A helical minibinder against a DUF3630 protein

The surface we are looking at is a largely helical patch on a DUF3630 domain-containing protein from Gammaproteobacteria. It has a hydrophobic middle of phenylalanine, leucine, isoleucine and valine, with acidic and polar side chains around the rim. A 75-residue minibinder covers it, mainly with its second and third helices.

Here is the target: MSTNSYSFKINSTVAKAHKQLNIESINPNIDWDSFLSFSQWLIDIIDGHFISHDLGADLHRVSFEFEETRLVLTFEENSDSVWIELDNNADIDVLTFICQLLKSYE

And here is the starting binder: MSEEERRERQRRLREIIGVLIERLEELVREKAPRVSPSTRRTNEMKIRYLKRRFRERPDSEDNLPIVIRALRETL

Backbone model:
């Protein structure tokens, strides 16, 4: 079964306090229920590997691996915010490269 | 566009992308003595990723923009 395709914009400034990559203006719009499908699509287009997802009260987190580095893609329900961050104290340059890859899809 | 014209365009794009990846690899190798060990590891990961992606998805429409951006960001 084919997955829907999406468009988006990348906030290319990695917030120094949080070291995260914000994904904005996602179209078609996503919500709590469709975030998993969006996540699987996004991870696939960069050749990442889905690991798991976790449902908290207001946070839906998807863990994935990209070039042996663990990352987390998060949806926050109250603000509809979406971002990628490193899962551990990994090299920020991996997140920067993911930013470069995703900007090629803008 | 005829089917033959489409196939020829795809072959030319594959050739161009392959050359660009080789150029990026040369650039990364030239910079290796002048960058930190962390940057060197990241650059090697980028090359490994692009080579694998090109091998597995040789006709992906996204390959050219990805490689061009990688070259610009490394220069």
């Amino acid at each position: 079964m084919s997955t829907n395709s999406y468009s988006f914009k990348i906030n290319s400034t990695v917030a120094k306090a949080h070291k995260q990559l914000n994904i904005e203006s996602i179209n078609p719009n996503i919500d709590w229920d469709s975030f998993l499908s969006f996540s699987q699509w996004l991870i696939d287009i960069i050749d990442g590997h889905f690991i798991s997802h976790d449902l908290g009260a207001d946070l839906h987190r998807v863990s994935f691996e990209f070039e042996e580095t663990r990352l987390v893609l998060t949806f926050e329900e109250n603000s509809d915010s979406v971002w990628i961050e490193l899962d551990n104290n990994a090299d920020i340059d991996v997140l920067t490269f993911i930013c470069q890859l995703l900007k090629s899809y803008e | 566009m005829s089917e033959e014209e489409r196939r020829e365009r795809q072959r030319r794009l594959r050739e161009i992308i392959g050359v660009l990846i080789e150029r990026l690899e040369e650039l990364v190798r030239e910079k290796a003595p002048r960058v930190s060990p962390s940057t060197r590891r990241t650059n090697e990961m980028k090359i490994r990723y692009l080579k694998r992606r090109f091998r597995e998805r040789p006709d992906s429409e996204d390959n050219l923009p990805i490689v061009i951006r990688a070259l610009r960001e490394t220069l």

Every structure and outcome here comes from a computer model, and real binding may differ. Each step makes one or two swaps in the best design so far and is compared with it.

Step 1. We begin with Y49F/R57A. The binder's Tyr49, in helix 2, lies against the target's Ile46, Phe66, Glu67, Phe97 and Leu101 and hydrogen-bonds to the backbone of that isoleucine. Its loop residue Arg57 forms salt bridges with the target's Asp44 and Asp47. Where these swaps are made, predicted affinity slips. Phe49 keeps the hydrophobic neighbours but cannot make the hydrogen bond, and Ala57 has no lasting contact. This step alone cannot tell us which loss matters.

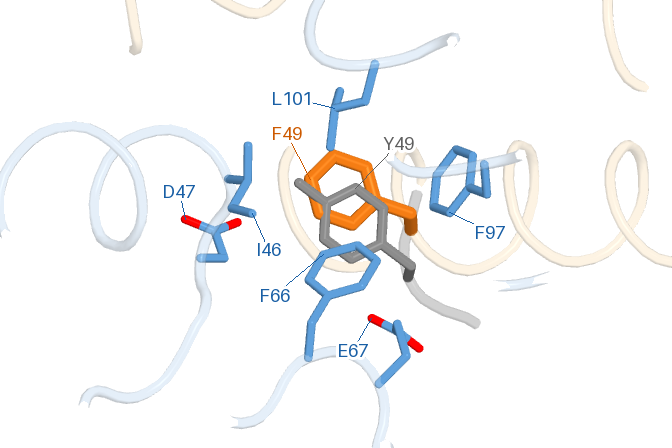
Y49F among the target's Ile46, Phe66, Phe97 and Leu101, with the old side chain gray, the new one orange and target residues blue. Here and below, any dashes link polar atoms that lie close in one sampled model; the text follows the consensus of the predictions, so the two can differ.

Step 2. Now R57A by itself, at the arginine that pairs with the target's Asp44 and Asp47. Taken alone, this variant is predicted to bind about as tightly as the starting design, which we keep. Ala57 again makes no lasting contact, so these salt bridges seem dispensable, perhaps because water competes for charges at the rim. That points to Y49F as the likelier cost in step 1.

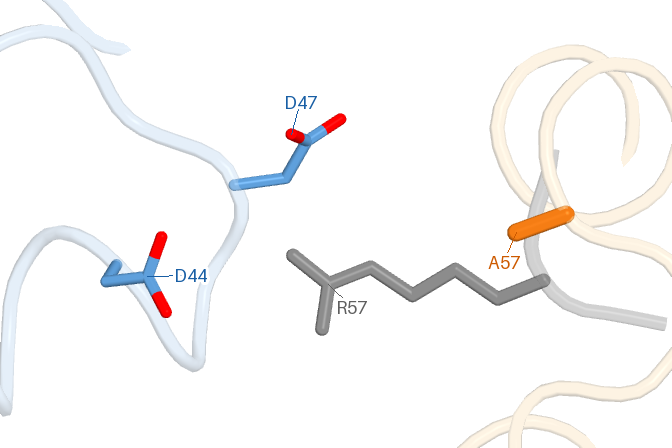
R57A beside the target's Asp44 and Asp47.

Step 3. Y49M/R69T changes the binder's central tyrosine together with Arg69 in helix 3, which rests against the target's Gln100 and Lys103. The bottom line is much poorer predicted binding. The model finds no reliable placement for this binder, so we have no new contacts to read and cannot divide the blame.

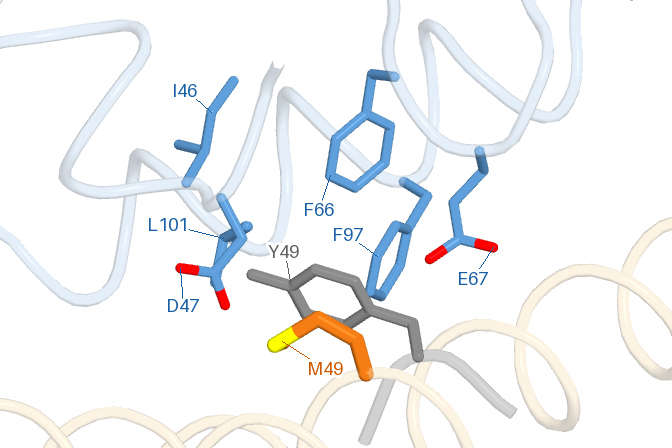
Y49M with the target's Ile46, Phe66, Phe97 and Leu101.

Step 4. Next comes K46F/E73A. The binder's Lys46, in helix 2, touches the target's Phe97, and its Glu73, in helix 3, touches the target's Gln100. With both swaps, binding is expected to stay level, and we keep the starting design. Phe46 reaches both of those target residues, while Ala73 only grazes the glutamine. Either both positions are tolerant, or a gain and a loss cancel.

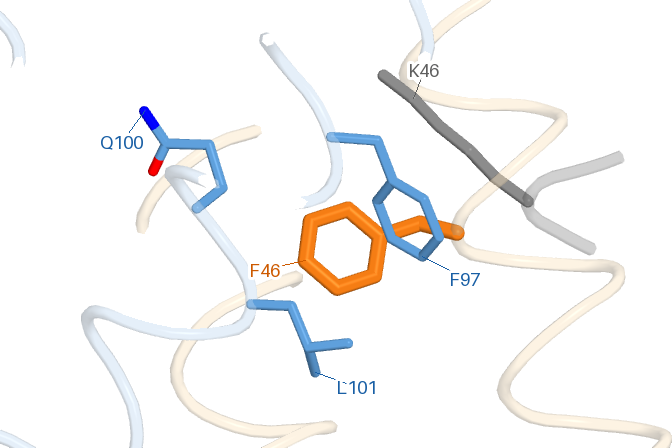
K46F near the target's Phe97, Gln100 and Leu101.

Step 5. R69L puts leucine in place of the binder arginine lying along the target's Gln100 and Lys103. Here the modelled affinity falls. Leu69 meets the target's Lys103 and Ser104, but neither it nor the binder's Glu73 now touches Gln100. A purely hydrophobic side chain may be a poor match for this polar edge.

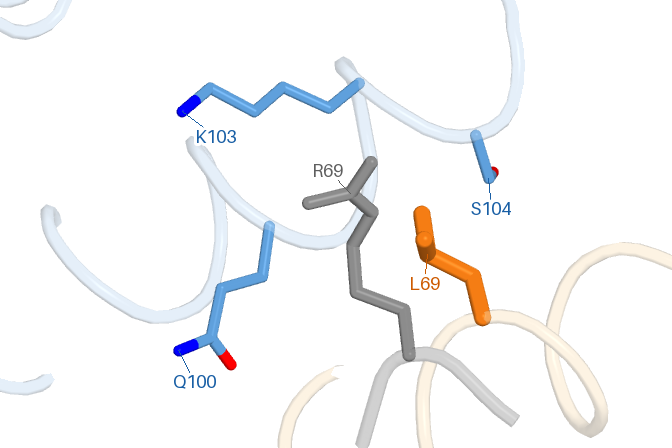
R69L beside the target's Gln100, Lys103 and Ser104.

Step 6. T42V changes a helix 2 threonine that touches the target's Asp93. This variant is predicted to bind more tightly, and it becomes the best design so far. Valine has threonine's shape with a methyl in place of the hydroxyl, and it contacts the target's Thr96 and Phe97 as well as Asp93. Added nonpolar contact is the likely benefit. The binder's Arg41 also pairs with that aspartate, but it did so in earlier steps without any predicted gain.

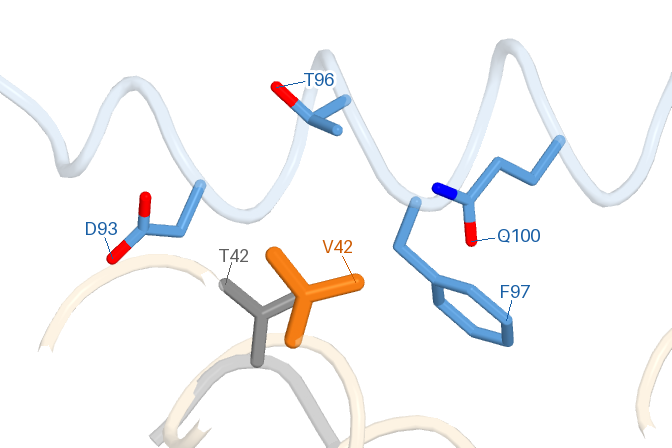
T42V near the target's Asp93, Thr96 and Phe97, with the old binder laid onto the new pose.

Step 7. With Val42 carried forward, we try R48M/E73L. The binder's Arg48, in helix 2, only brushes the target's Glu67, and its Glu73 sits against the target's Gln100. The upshot is poorer predicted binding. Met48 finds no stable partner, while Leu73 keeps the glutamine contact. Losing a positive charge near an acidic rim could matter, but the contacts do not settle which swap is responsible.

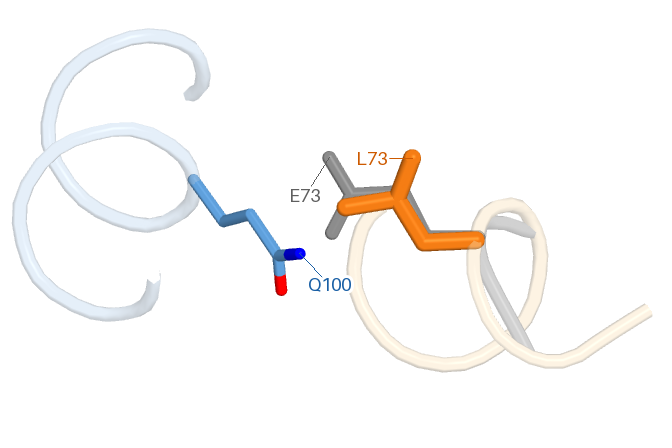
E73L next to the target's Gln100.

Step 8. Y49V puts a small branched side chain where the binder's tyrosine spans the target's Ile46, Phe66, Glu67, Phe97 and Leu101. Binding is expected to decrease sharply. Val49 reaches only Glu67 and Phe97, the backbone hydrogen bond is gone, and the binder's Val42 loses its own contact with Phe97. With these neighbours, the helix apparently cannot make up for the missing ring.

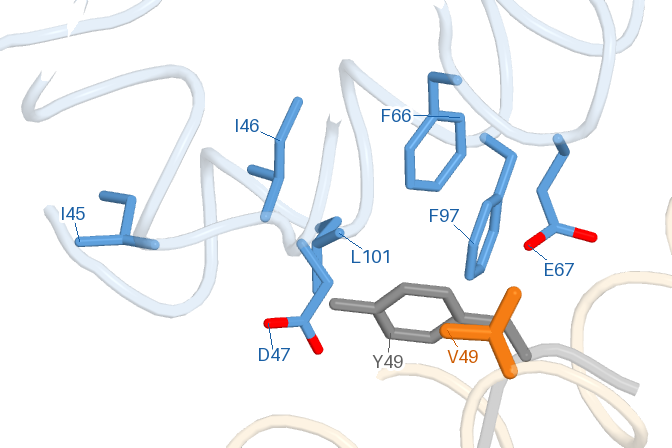
Y49V among the target's Ile46, Phe66, Glu67, Phe97 and Leu101.

Step 9. We move to helix 3 for I66Y, where the binder's isoleucine nestles against the target's Leu101 and Tyr105. Predicted affinity drops steeply. Tyr66 keeps those neighbours, adds the target's Ser104, and hydrogen-bonds to the target's Tyr105 and Ile45 backbone. But the binder's Arg53 loses its bond to that same backbone. The larger ring seems to displace an existing interaction, so extra contacts need not mean a better design.

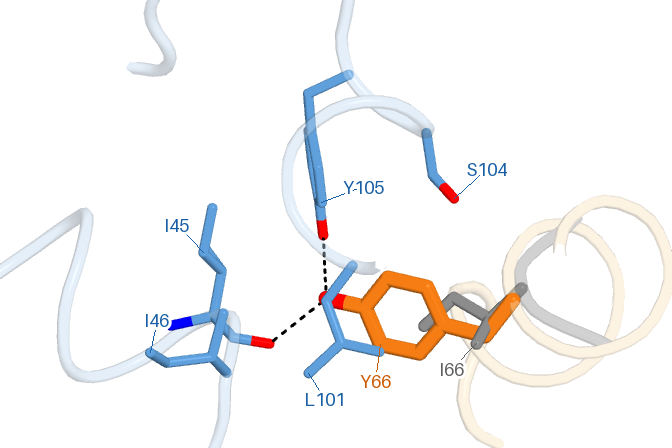
I66Y beside the target's Ile45, Leu101, Ser104 and Tyr105.

Step 10. M45I changes the binder's helix 2 methionine, which lies on the target's Asp93, Val94 and Phe97. This variant is predicted to bind more tightly and takes over as the best design so far. The new isoleucine keeps those contacts and also reaches the target's Glu67. A stiffer, branched side chain may fill this spot better and lose less freedom on binding.

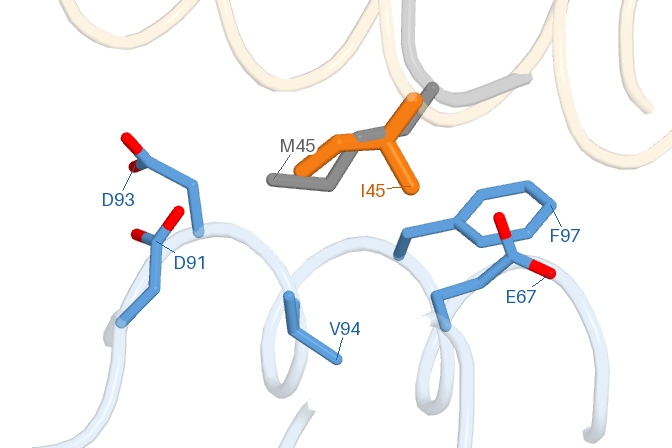
M45I among the target's Glu67, Asp93, Val94 and Phe97.

Step 11. Carrying T42V/M45I, we make E22A in helix 1, where the binder's glutamate has no lasting contact with the target. The verdict is that predicted binding is essentially unaffected, and the swap is not kept. Alanine makes no contact either, as we might expect away from the interface.

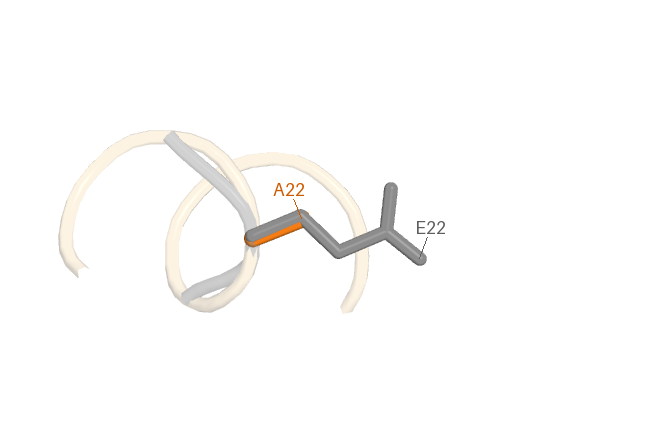
E22A, with no target residue close enough to be drawn.

Step 12. Y49V comes up again, now beside the binder's new isoleucine. The tyrosine still spans the hydrophobic middle and bonds to the target's Ile46 backbone. Binding is expected to decrease by a wide margin. Val49 touches the target's Glu67, Phe97 and Leu101, but the binder shifts, its Val42 leaves the target's Thr96, and its Glu56 comes close to the like-charged target Asp47. In this setting too, removing the ring seems to unsettle the helix.

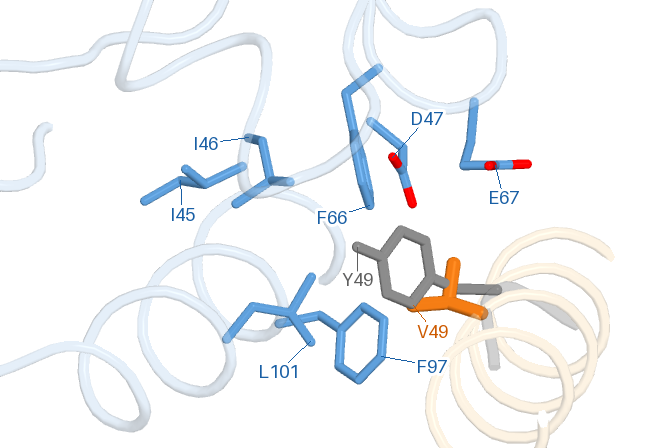
Y49V with the target's Ile46, Asp47, Glu67, Phe97 and Leu101.

Step 13. Now V42I/R69K. The binder's Val42 touches the target's Asp93, Thr96 and Phe97, and its Arg69 lies against the target's Ser104 and the like-charged Lys103. With these swaps, computed affinity slips. Ile42 loses Phe97, and Lys69 keeps only Ser104. Contact thins at both sites, so either could be responsible.

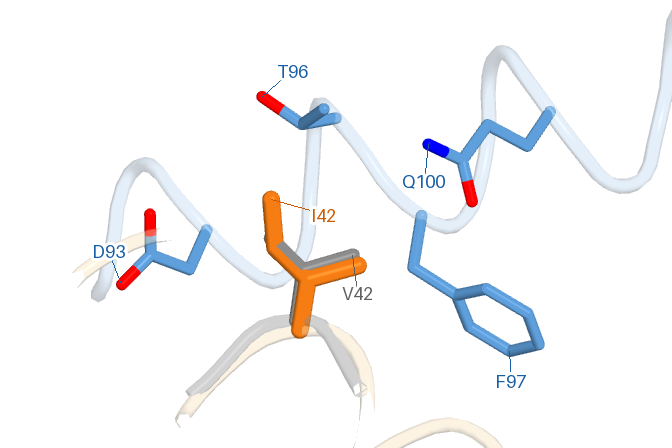
V42I near the target's Asp93, Thr96, Phe97 and Gln100.

Step 14. V42I/R69H starts from the same binder valine and arginine, with the same target neighbours. This variant is predicted to bind about as tightly as the best design so far, which stays in place. Ile42 again misses the target's Phe97, but His69 touches the target's Lys103 and Ser104 and hydrogen-bonds to its Gln100 backbone. Only position 69 differs from step 13, so histidine is favored over lysine here, perhaps for that bond and its weaker charge.

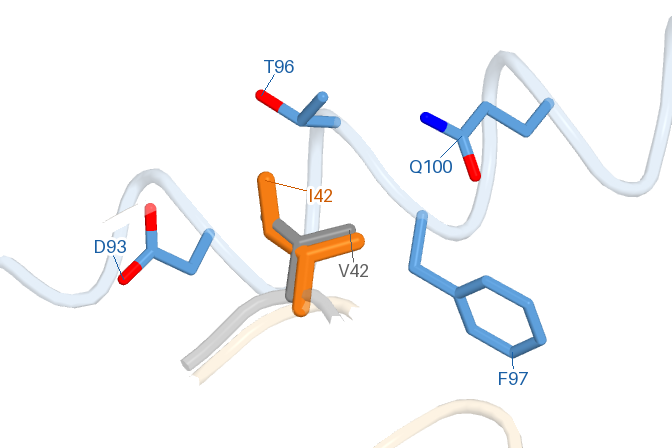
V42I, from the V42I/R69H variant, with the target's Asp93, Thr96 and Phe97.

Step 15. K46A/Y49V changes adjacent turns of helix 2. The binder's Lys46 touches the target's Phe97 and hydrogen-bonds to its Gln100, while the binder's Tyr49 spans the hydrophobic middle as before. The bottom line is improved predicted binding, and this becomes the best design so far. Ala46 touches the target's Phe97, Val49 touches its Glu67 and Phe97, and the binder's Arg53 regains a hydrogen bond to the target's Tyr105. The only difference from step 12 is K46A, so that swap makes valine workable. Perhaps the helix can settle without the tyrosine once the lysine is gone, though the contacts do not fully explain it.

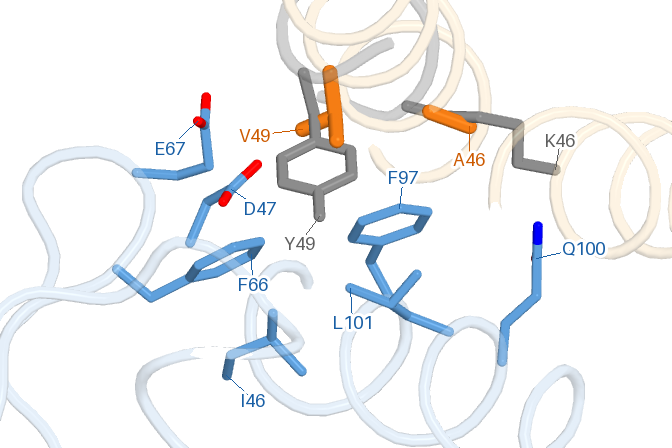
K46A/Y49V with the target's Ile46, Glu67, Phe97, Gln100 and Leu101.

Step 16. With both swaps carried forward, we try R69W, where the binder's arginine lies against the target's Lys103 and Ser104. Binding is expected to decrease greatly. Trp69 keeps those contacts and adds the target's Gln100, which the binder's Glu73 no longer touches. The bulky, mostly nonpolar ring may crowd this polar edge.

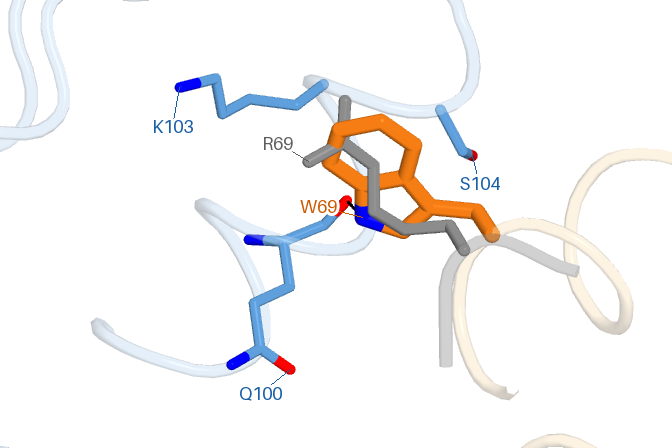
R69W beside the target's Gln100, Lys103 and Ser104.

Step 17. R53Y changes the binder's helix 2 arginine that forms a salt bridge with the target's Asp47 and hydrogen-bonds to the target's Ile45 backbone and Tyr105. Predicted affinity plunges. Tyr53 makes no lasting contact, and in helix 3 the binder's Asp62 loses the target's Tyr105 while its Ile66 loses the target's Leu101. The arginine probably anchors this whole end of the interface.

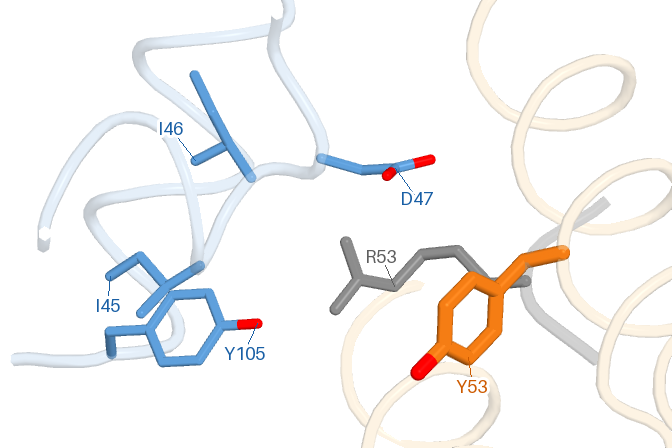
R53Y near the target's Ile45, Ile46, Asp47 and Tyr105.

Step 18. A46M lengthens the binder's alanine that touches the target's Phe97. This variant is predicted to bind about as tightly as the best design so far, so alanine stays. Met46 simply touches the same ring. Since a long side chain is tolerated, step 15 may owe more to removing lysine's charged tip than to making room.

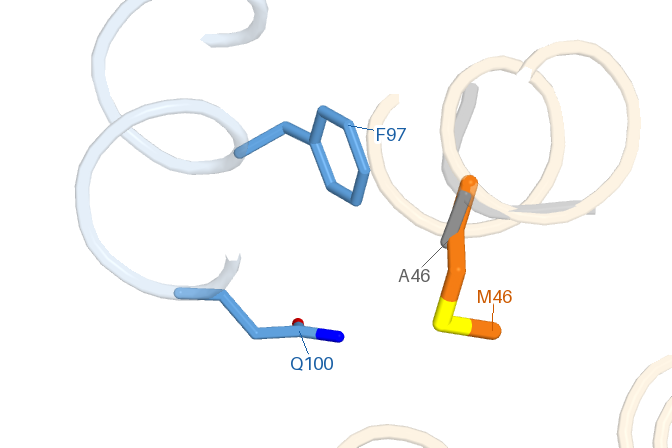
A46M beside the target's Phe97 and Gln100.

Step 19. D62V changes the binder's helix 3 aspartate, which rests against the target's Tyr105 and hydrogen-bonds to it. The result is poorer predicted binding. Val62 still touches the ring but cannot accept a hydrogen bond, and the binder's Ile66 loses contact with that tyrosine too. The bond probably helps hold helix 3 in place.

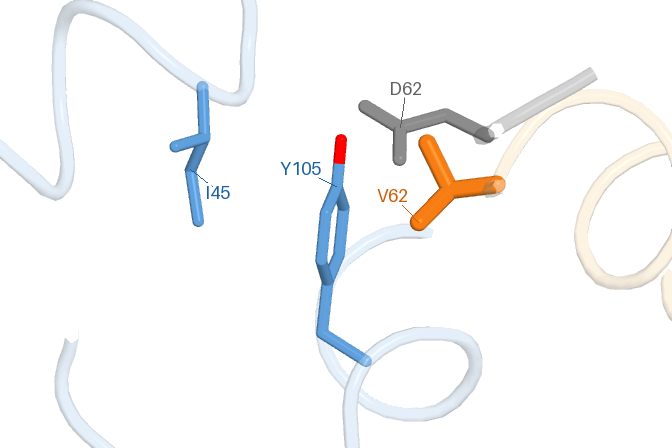
D62V near the target's Ile45 and Tyr105.

The best design overall is the one from step 15, carrying T42V/M45I/K46A/Y49V. It has a confidently modelled interface and is predicted to bind far better than the start.

Here is its sequence: MSEEERRERQRRLREIIGVLIERLEELVREKAPRVSPSTRRVNEIAIRVLKRRFRERPDSEDNLPIVIRALRETL

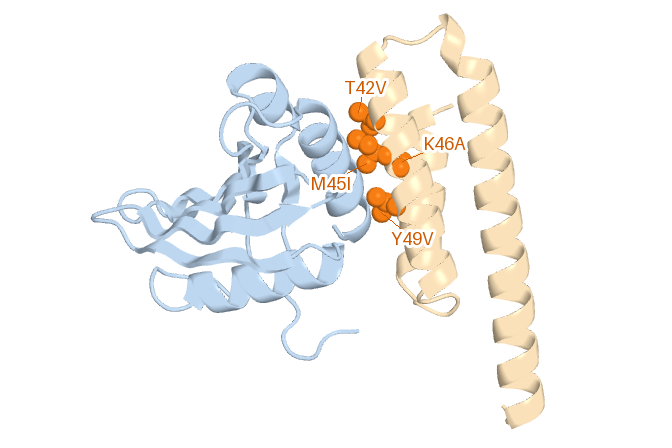
The final complex, with the target pale blue, the binder pale orange and the side chains that differ from the start as orange spheres.

So what does this target want? The predictions favor a nonpolar face on helix 2 around the target's Phe97, with valine at binder position 42, isoleucine at 45, and alanine or methionine at 46. Position 49 has to be chosen together with 46. With Lys46 present, tyrosine does best of the residues tried, while valine paired with Ala46 does better still.

At the other end, the predictions favor keeping the binder's Arg53 for the target's Asp47, Ile45 backbone and Tyr105. They also favor a hydrogen-bond acceptor, Asp62, facing that tyrosine, and a compact hydrophobe, Ile66, against the target's Leu101. Binder position 69 appears to suit arginine or histidine, whereas the salt bridges from Arg57 look optional.

The predictions argue against tyrosine at binder positions 53 and 66, valine at 62, and leucine, tryptophan or probably lysine at 69. Above all, they warn against shrinking position 49 to valine while Lys46 remains.